Q: The target is a DUF1871 domain-containing protein from Burkholderiaceae.

Target sequence: MKRAFIGLDLEVKKVLLKEWDPIGVGASPEADDEYNSYVQGISRMLREEKTVDELYSYLRWIEVEHIGLDGDELHTRTVAHRLMNLDKATR

Starting nanobody, numbered sequentially: EVQLQASGGGLVQAGGSLRLSCAASGSIFGPPVMAWYRQSPGKERELVAKSFIRRTTYADSVKGRFTISNDAAKNTVDLQMNSLKPEDTAVYYCNARVPRFSGGRFSVEDVWGQGTQVTVSS

Every structure and binding outcome here comes from computed predictions, not from measurement.

What happens when the nanobody's Phe101 goes to Leu and Gly104 to Asn?

A: In CDR3, Phe101 rests against the target's Met45, Lys50, Glu54 and Tyr58, while Gly104 grazes Thr51 and Glu54. Predicted binding is about the same, so the starting sequence remains the working design. Leu101 keeps Met45 and Lys50 and reaches Arg44, and Asn104 makes little contact. The gains and losses may simply balance.

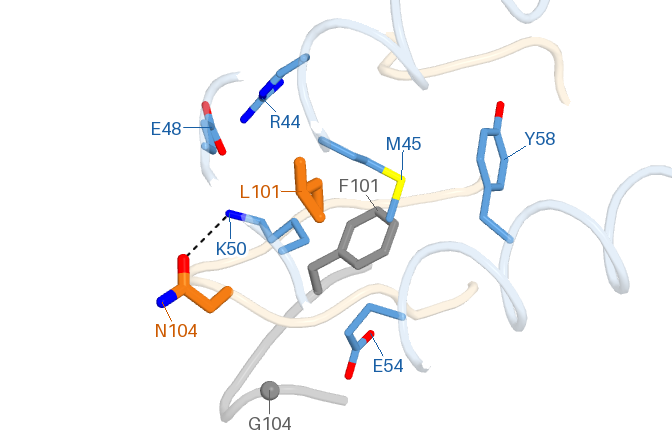
Phe101 to Leu and Gly104 to Asn near target Met45, Lys50 and Glu54, with old side chains gray, new ones orange and target residues blue. Each close-up shows one of several predicted models, with close polar atoms joined by dashes; the description keeps to bonds found in a majority of the models.

Q: And Phe101 to Leu paired with Phe29 to Leu?

A: Phe29, in CDR1, touches the target's Arg44, Met45, Glu48 and Lys50, sharing Met45 and Lys50 with Phe101. The pair is predicted to strengthen binding and becomes the working design. Leu29 settles against target Gly41, Met45 and Tyr58, while Leu101 meets Arg44, Met45 and Lys50 and hydrogen-bonds to Arg44 through its backbone. Two leucines may share this helical surface more comfortably than two rings.

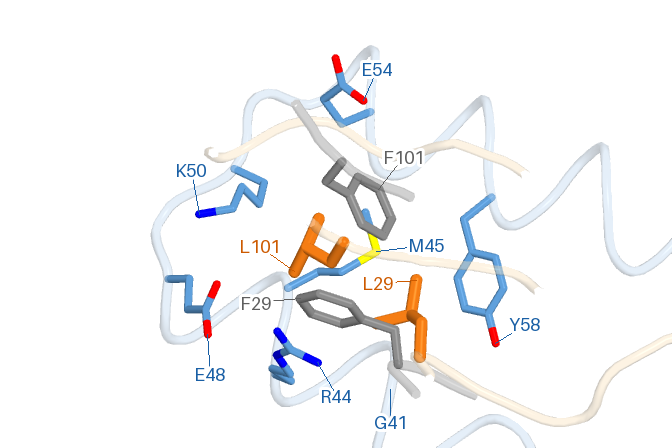
Phe29 to Leu and Phe101 to Leu around target Gly41, Arg44, Met45 and Tyr58.

Q: What about Pro31 to Leu with Pro99 to Met?

A: Pro31 in CDR1 sits against the target's Ser37, Tyr38 and His66, and Pro99 in CDR3 against Tyr58 and Trp61. Computed binding goes down sharply, and the mutant is dropped. It cannot be placed reliably on the target, so its contacts are unknown. Proline restricts the backbone, and removing two may loosen both loops.

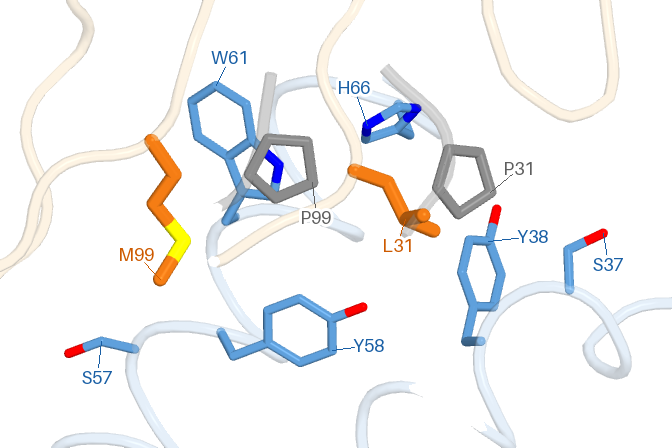
Pro31 to Leu and Pro99 to Met near target Tyr38, Tyr58, Trp61 and His66.

Q: How do Ile53 to Val, Arg97 to Asn and Arg105 to Ala fare together?

A: Ile53 in CDR2 touches the target's His66 and Ile67, with a backbone-to-backbone hydrogen bond to His66. In the working design, the two CDR3 arginines only brush the target, Arg97 at Trp61 and Arg105 at Glu54. The modelled interaction gets stronger, and all three edits carry forward. Val53 preserves the old contacts, Asn97 hydrogen-bonds to Trp61, and Ala105 stays peripheral. The binder's Gly104 also gains a backbone hydrogen bond to target Lys50. Shedding two long, underused side chains may help CDR3 settle, though no single edit can take the credit.

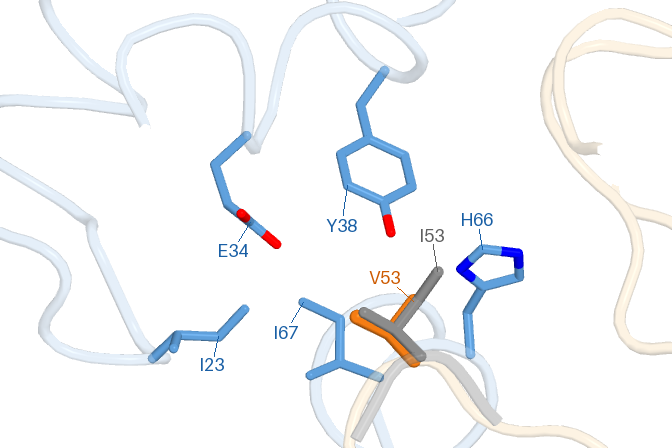
Ile53 to Val beside target Tyr38, His66 and Ile67.

Q: What do Leu29 to Met and Pro32 to Thr do?

A: Leu29 covers the target's Gly41, Met45 and Tyr58, and the backbone of neighbouring Pro32 hydrogen-bonds to His66. The result is a large predicted loss, so neither edit stays. Met29 keeps the same partners, but Thr32 loses the hydrogen bond, and binder residues 31 and 33 also leave His66. That points tentatively to a disturbed CDR1 backbone.

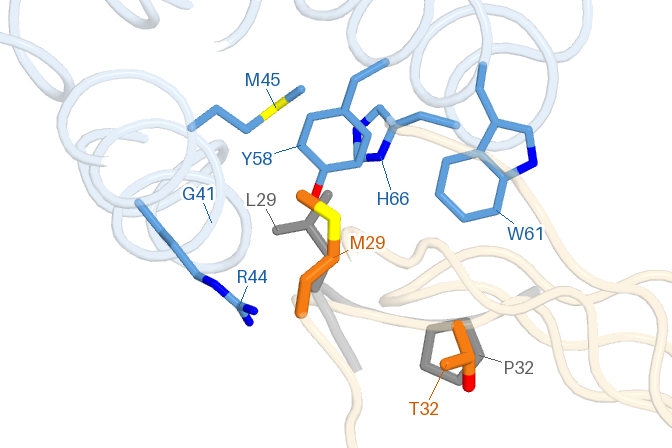
Leu29 to Met and Pro32 to Thr near target Met45, Tyr58, Trp61 and His66.

Q: And Phe52 to Leu alone?

A: Phe52 in CDR2 lies against the target's Glu65 and Gly68, where a helix gives way to a loop. Predicted binding is stronger, and Leu52 joins the working design. It keeps Gly68 and exchanges Glu65 for His66. The smaller side chain probably fits this turn better, and a histidine ring may offer a better surface for nonpolar contact than glutamate does.

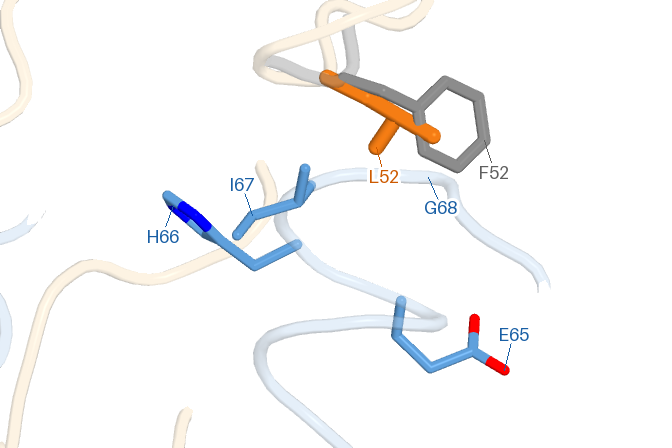
Phe52 to Leu beside target Glu65, His66 and Gly68.

Q: What comes of Val53 to Leu with Asn97 to Met?

A: Val53 contacts the target's His66 and Ile67, and Asn97 hydrogen-bonds to Trp61. These edits are predicted to weaken binding and are set aside. Leu53 retains the backbone bond, but neither it nor Leu52 nestles against His66 any longer, and Met97 only skims Trp61. Either change could matter. Valine and isoleucine branch next to the backbone, which may suit position 53 better.

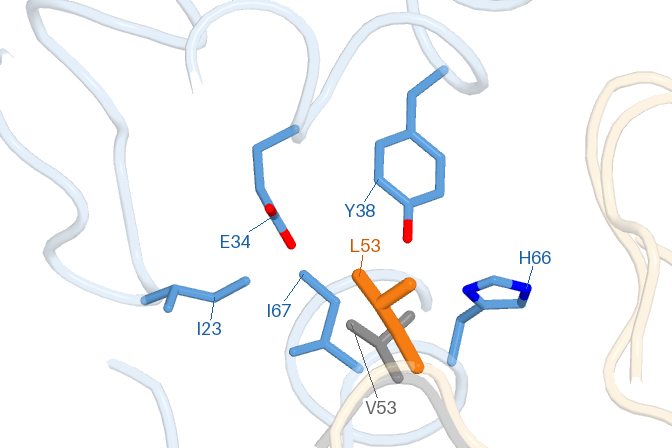
Val53 to Leu near target His66 and Ile67.

Q: What if the only edit is Asn97 to Tyr?

A: This replaces the side chain that hydrogen-bonds to the target's Trp61. Computed binding holds roughly level, and Asn97 stays. Tyr97 makes only glancing contact, while the binder's Phe106 gains Trp61 and loses Met45 and its bond to Glu54. The Asn97 hydrogen bond therefore looks dispensable, perhaps because Phe106 compensates.

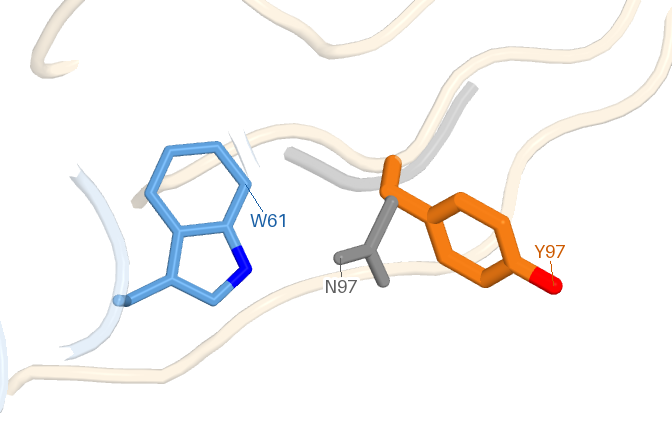
Asn97 to Tyr beside target Trp61.

Q: Suppose Leu29, Leu52 and Leu101 all go back to Phe?

A: Leu29 and Leu101 flank the target's Met45, and Leu52 touches His66 and Gly68. The modelled interaction gets much weaker, so the leucines remain. All three rings find contacts, with Phe29 and Phe101 both on Met45 and Tyr58, and Phe52 on Glu65. However, the hydrogen bonds from binder Asn97 and Gly104 disappear. The extra bulk plausibly pushes the loops out of position.

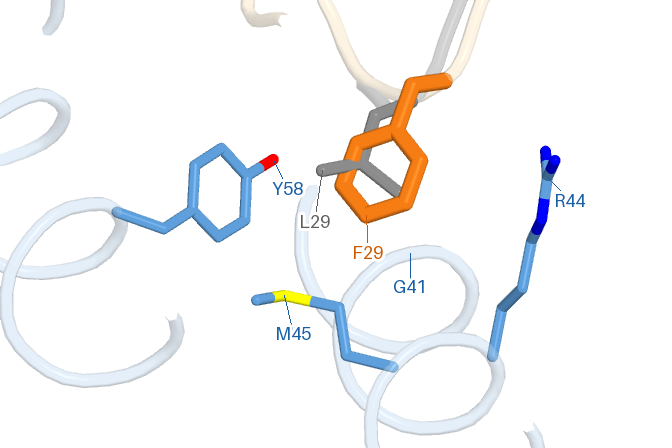
Leu29 to Phe near target Gly41, Arg44, Met45 and Tyr58.

Q: How about Ser27 to Leu with Leu29 to Asn?

A: Ser27 in CDR1 just reaches the target's Arg44, and Leu29 occupies the Gly41, Met45 and Tyr58 patch. There is little predicted change, and the working design stands. Leu27 finds no lasting partner and Asn29 hardly engages, but the binder's Leu101 moves onto Gly41 and Tyr58. One leucine apparently can cover for the other.

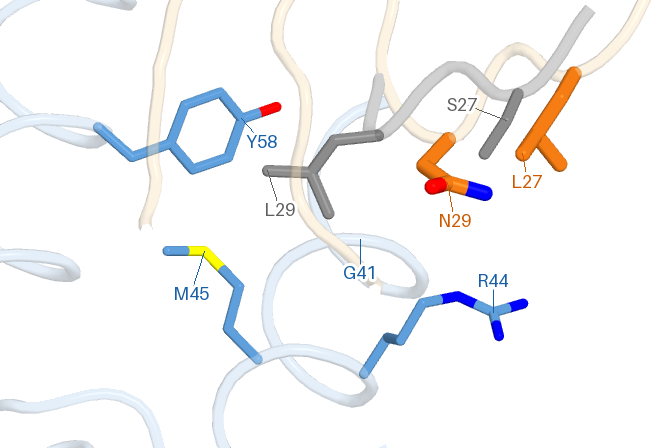
Ser27 to Leu and Leu29 to Asn near target Gly41, Arg44, Met45 and Tyr58.

Q: What about Pro32 to Arg, Pro99 to Asn and Leu101 to Arg?

A: Pro32 bonds to the target's His66, Pro99 lies against Tyr58 and Trp61, and Leu101 meets Arg44, Met45 and Lys50. Predicted binding is far weaker, and the mutant is discarded. No dependable bound arrangement emerges, so explanations are guesses: two loop-stiffening prolines are gone, and Arg101 would bring positive charge near the target's Arg44 and Lys50.

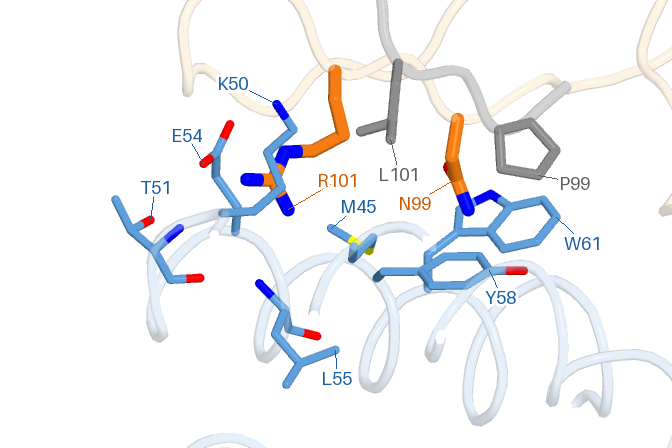
Leu101 to Arg and Pro99 to Asn, laid onto the earlier design's pose near target Met45, Lys50, Tyr58 and Trp61.

Q: And Pro31 to Ile with Leu101 to Ile?

A: Pro31 touches the target's Ser37, Tyr38 and His66, while Leu101 sits by Arg44, Met45 and Lys50. Computed binding falls steeply, and both edits are left behind. Ile31 gains a backbone bond to His66 but loses Tyr38, and binder Pro32 loses its own bond to His66. Ile101 shifts onto Gly41, Met45 and Tyr58, while Leu29 leaves the latter two. Both loops seem to rearrange, so the cause is hard to assign.

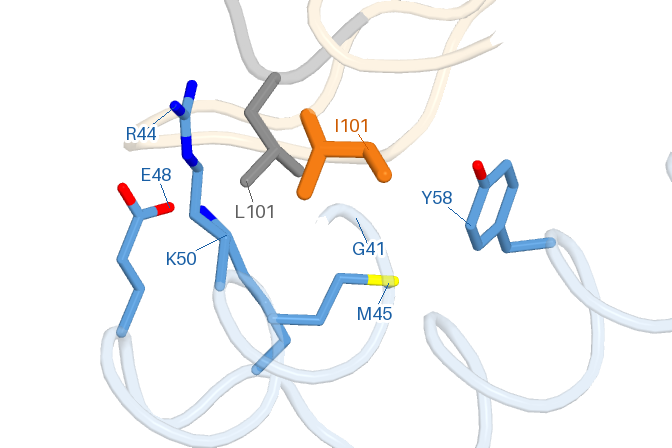
Leu101 to Ile among target Gly41, Arg44, Met45 and Tyr58.

Q: What does Pro31 to Phe do by itself?

A: It changes the residue that bridges the target's Ser37, Tyr38 and His66. This edit is predicted to weaken binding greatly, so Pro31 stays. Phe31 keeps only Ser37, and both Pro32 and Leu52 of the binder lose their hold on His66. Proline's compact ring and constrained backbone probably position these contacts in a way a bulky aromatic cannot.

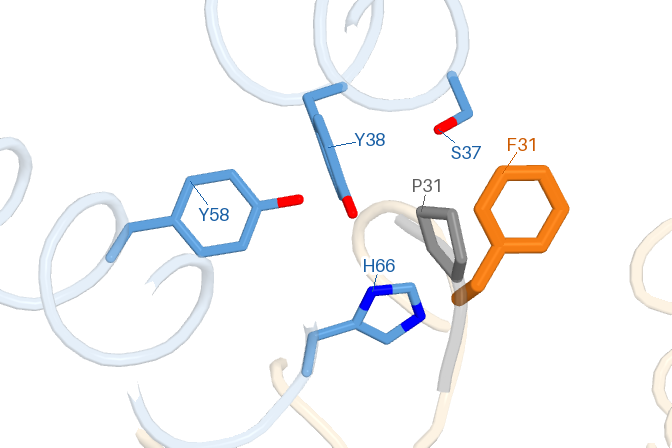
Pro31 to Phe near target Ser37, Tyr38 and His66.

Q: What happens with Leu52 to Ile and Ala105 to Ile?

A: Leu52 contacts the target's His66 and Gly68, and Ala105 is on the fringe of Glu54. The modelled interaction is essentially unchanged, and neither edit is adopted. Ile52 moves to target Ile67, while Ile105 remains marginal. Position 52 seems to accept another aliphatic side chain of the same size.

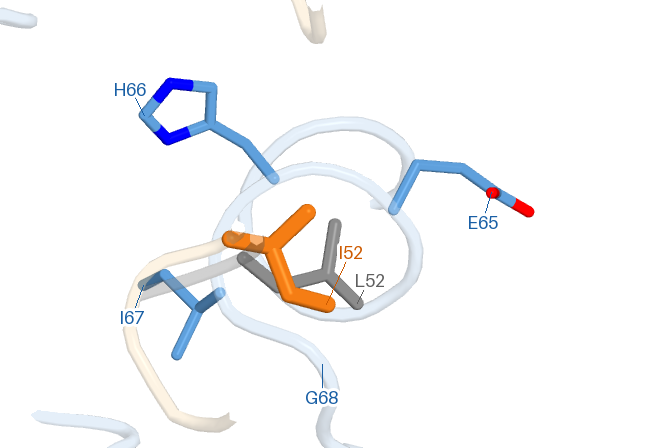
Leu52 to Ile near target His66, Ile67 and Gly68.

Q: And Val53 to Gly?

A: Val53 leans on the target's His66 and Ile67 and makes the backbone bond to His66. Computed binding goes down, so valine is retained. Gly53 keeps that bond but loses the side-chain contacts. The binder's Leu52 leaves His66, and its Arg54 trades a backbone bond to Ile67 for a salt bridge with target Glu34. The salt bridge apparently cannot repay the lost packing and the added flexibility.

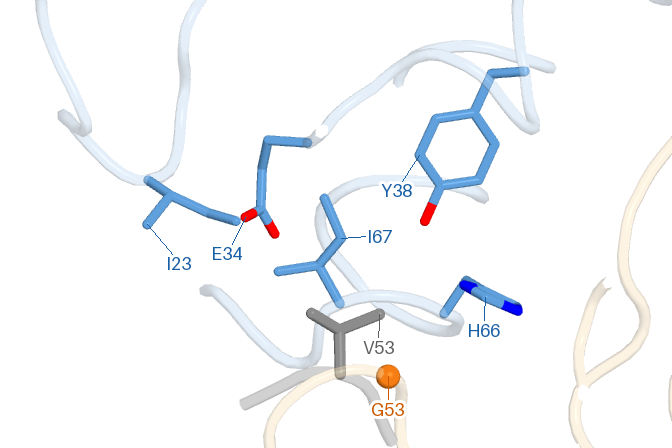
Val53 to Gly near target Glu34, His66 and Ile67.

Q: How do Gly30 to Arg and Arg55 to Lys turn out?

A: Both sit at the margins, CDR1's Gly30 by target Tyr58 and CDR2's Arg55 by Ile67. They bring a large predicted loss and are not kept. The nanobody shifts on the target: Lys55 meets Gly68, Arg30 has no consistent partner, and Leu29 comes off its patch. Glycine may permit a loop shape that arginine cannot adopt, though the two edits are not separated.

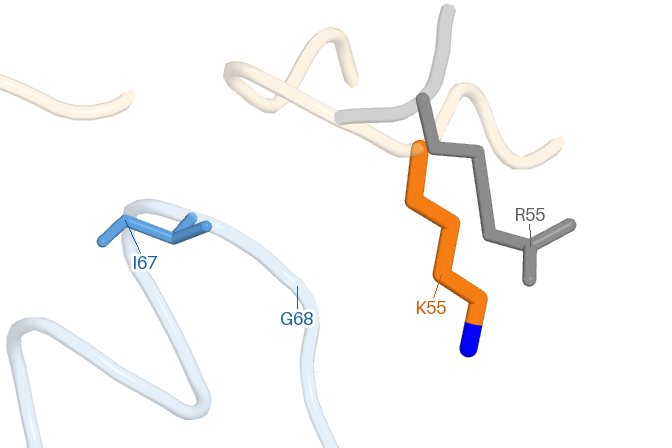
Arg55 to Lys beside target Ile67 and Gly68.

Q: What about Pro31 to Met with Pro32 to Tyr?

A: Pro31 rests on the target's Ser37, Tyr38 and His66, and Pro32 supplies a backbone bond to His66. Predicted binding is weaker, so both prolines stay. Met31 keeps all three partners and adds Trp61, but Tyr32 lacks the bond, and the binder's Leu29 loses its patch. A longer reach at one position may not make up for a reshaped CDR1.

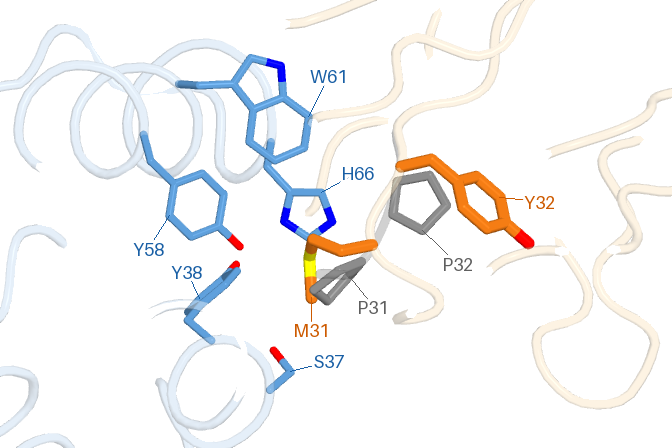
Pro31 to Met and Pro32 to Tyr near target Ser37, Tyr38, Trp61 and His66.

Q: And Leu52 to Phe, Val53 to Gly and Asn97 to Arg?

A: Leu52 and Val53 together cover the target's His66, Ile67 and Gly68, and Asn97 bonds to Trp61. The modelled interaction gets weaker, leaving the working design as it is. Phe52 spans His66 through Gly68, Gly53 keeps only its backbone bond, and Arg97 scarcely reaches Trp61. The binder's Arg54 leaves target Ile23 and Ile67 for Glu34. This resembles Gly53 alone, suggesting that a larger neighbour cannot replace valine.

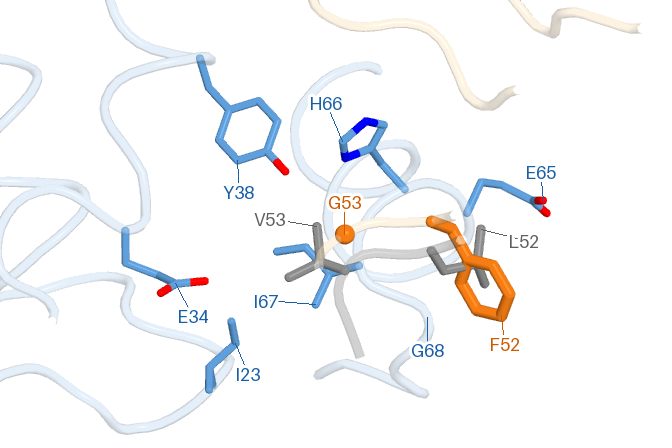
Leu52 to Phe and Val53 to Gly near target Glu34, His66, Ile67 and Gly68.

Q: Which design comes out best overall?

A: The working design, carrying Leu29, Leu52, Val53, Asn97, Leu101 and Ala105. Its modelled interface is confident, and its predicted binding is far stronger than the starting nanobody's.

Final sequence: EVQLQASGGGLVQAGGSLRLSCAASGSILGPPVMAWYRQSPGKERELVAKSLVRRTTYADSVKGRFTISNDAAKNTVDLQMNSLKPEDTAVYYCNANVPRLSGGAFSVEDVWGQGTQVTVSS

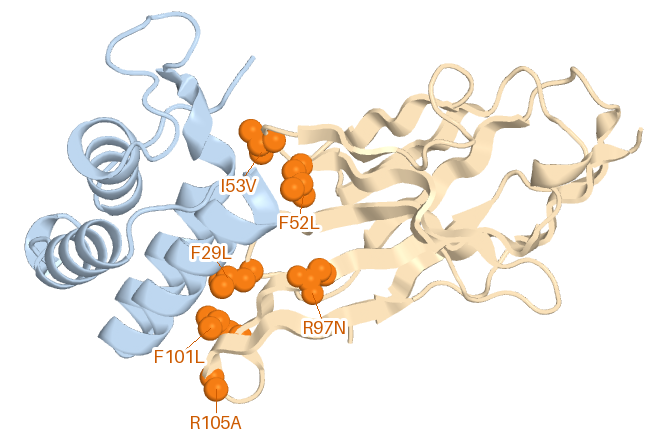
The whole final complex, with the target pale blue, the binder pale orange and side chains that differ from the start as orange spheres.

Q: What does this target want from a binder?

A: The predictions favor compact nonpolar side chains on well-shaped loops. Around the target's Met45 and Tyr58, they prefer leucines at binder positions 29 and 101 to a pair of phenylalanines, with some latitude at 29. The binder's Pro99 and Phe106 also meet Tyr58, while Val33, Pro99 and Val108 surround target Trp61.

The target's His66 and Ile67 take backbone hydrogen bonds from binder positions 32, 53 and 54. Here the predictions favor keeping Pro31 and Pro32, with leucine or isoleucine at 52 and a small branched side chain such as valine at 53. Positions 97 and 105 look more permissive.

They argue against phenylalanine at 31 or 52 and glycine at 53, even when that glycine brings a new salt bridge. Replacing Gly30 or Pro99 also looks risky, although those edits appear only in combination with others.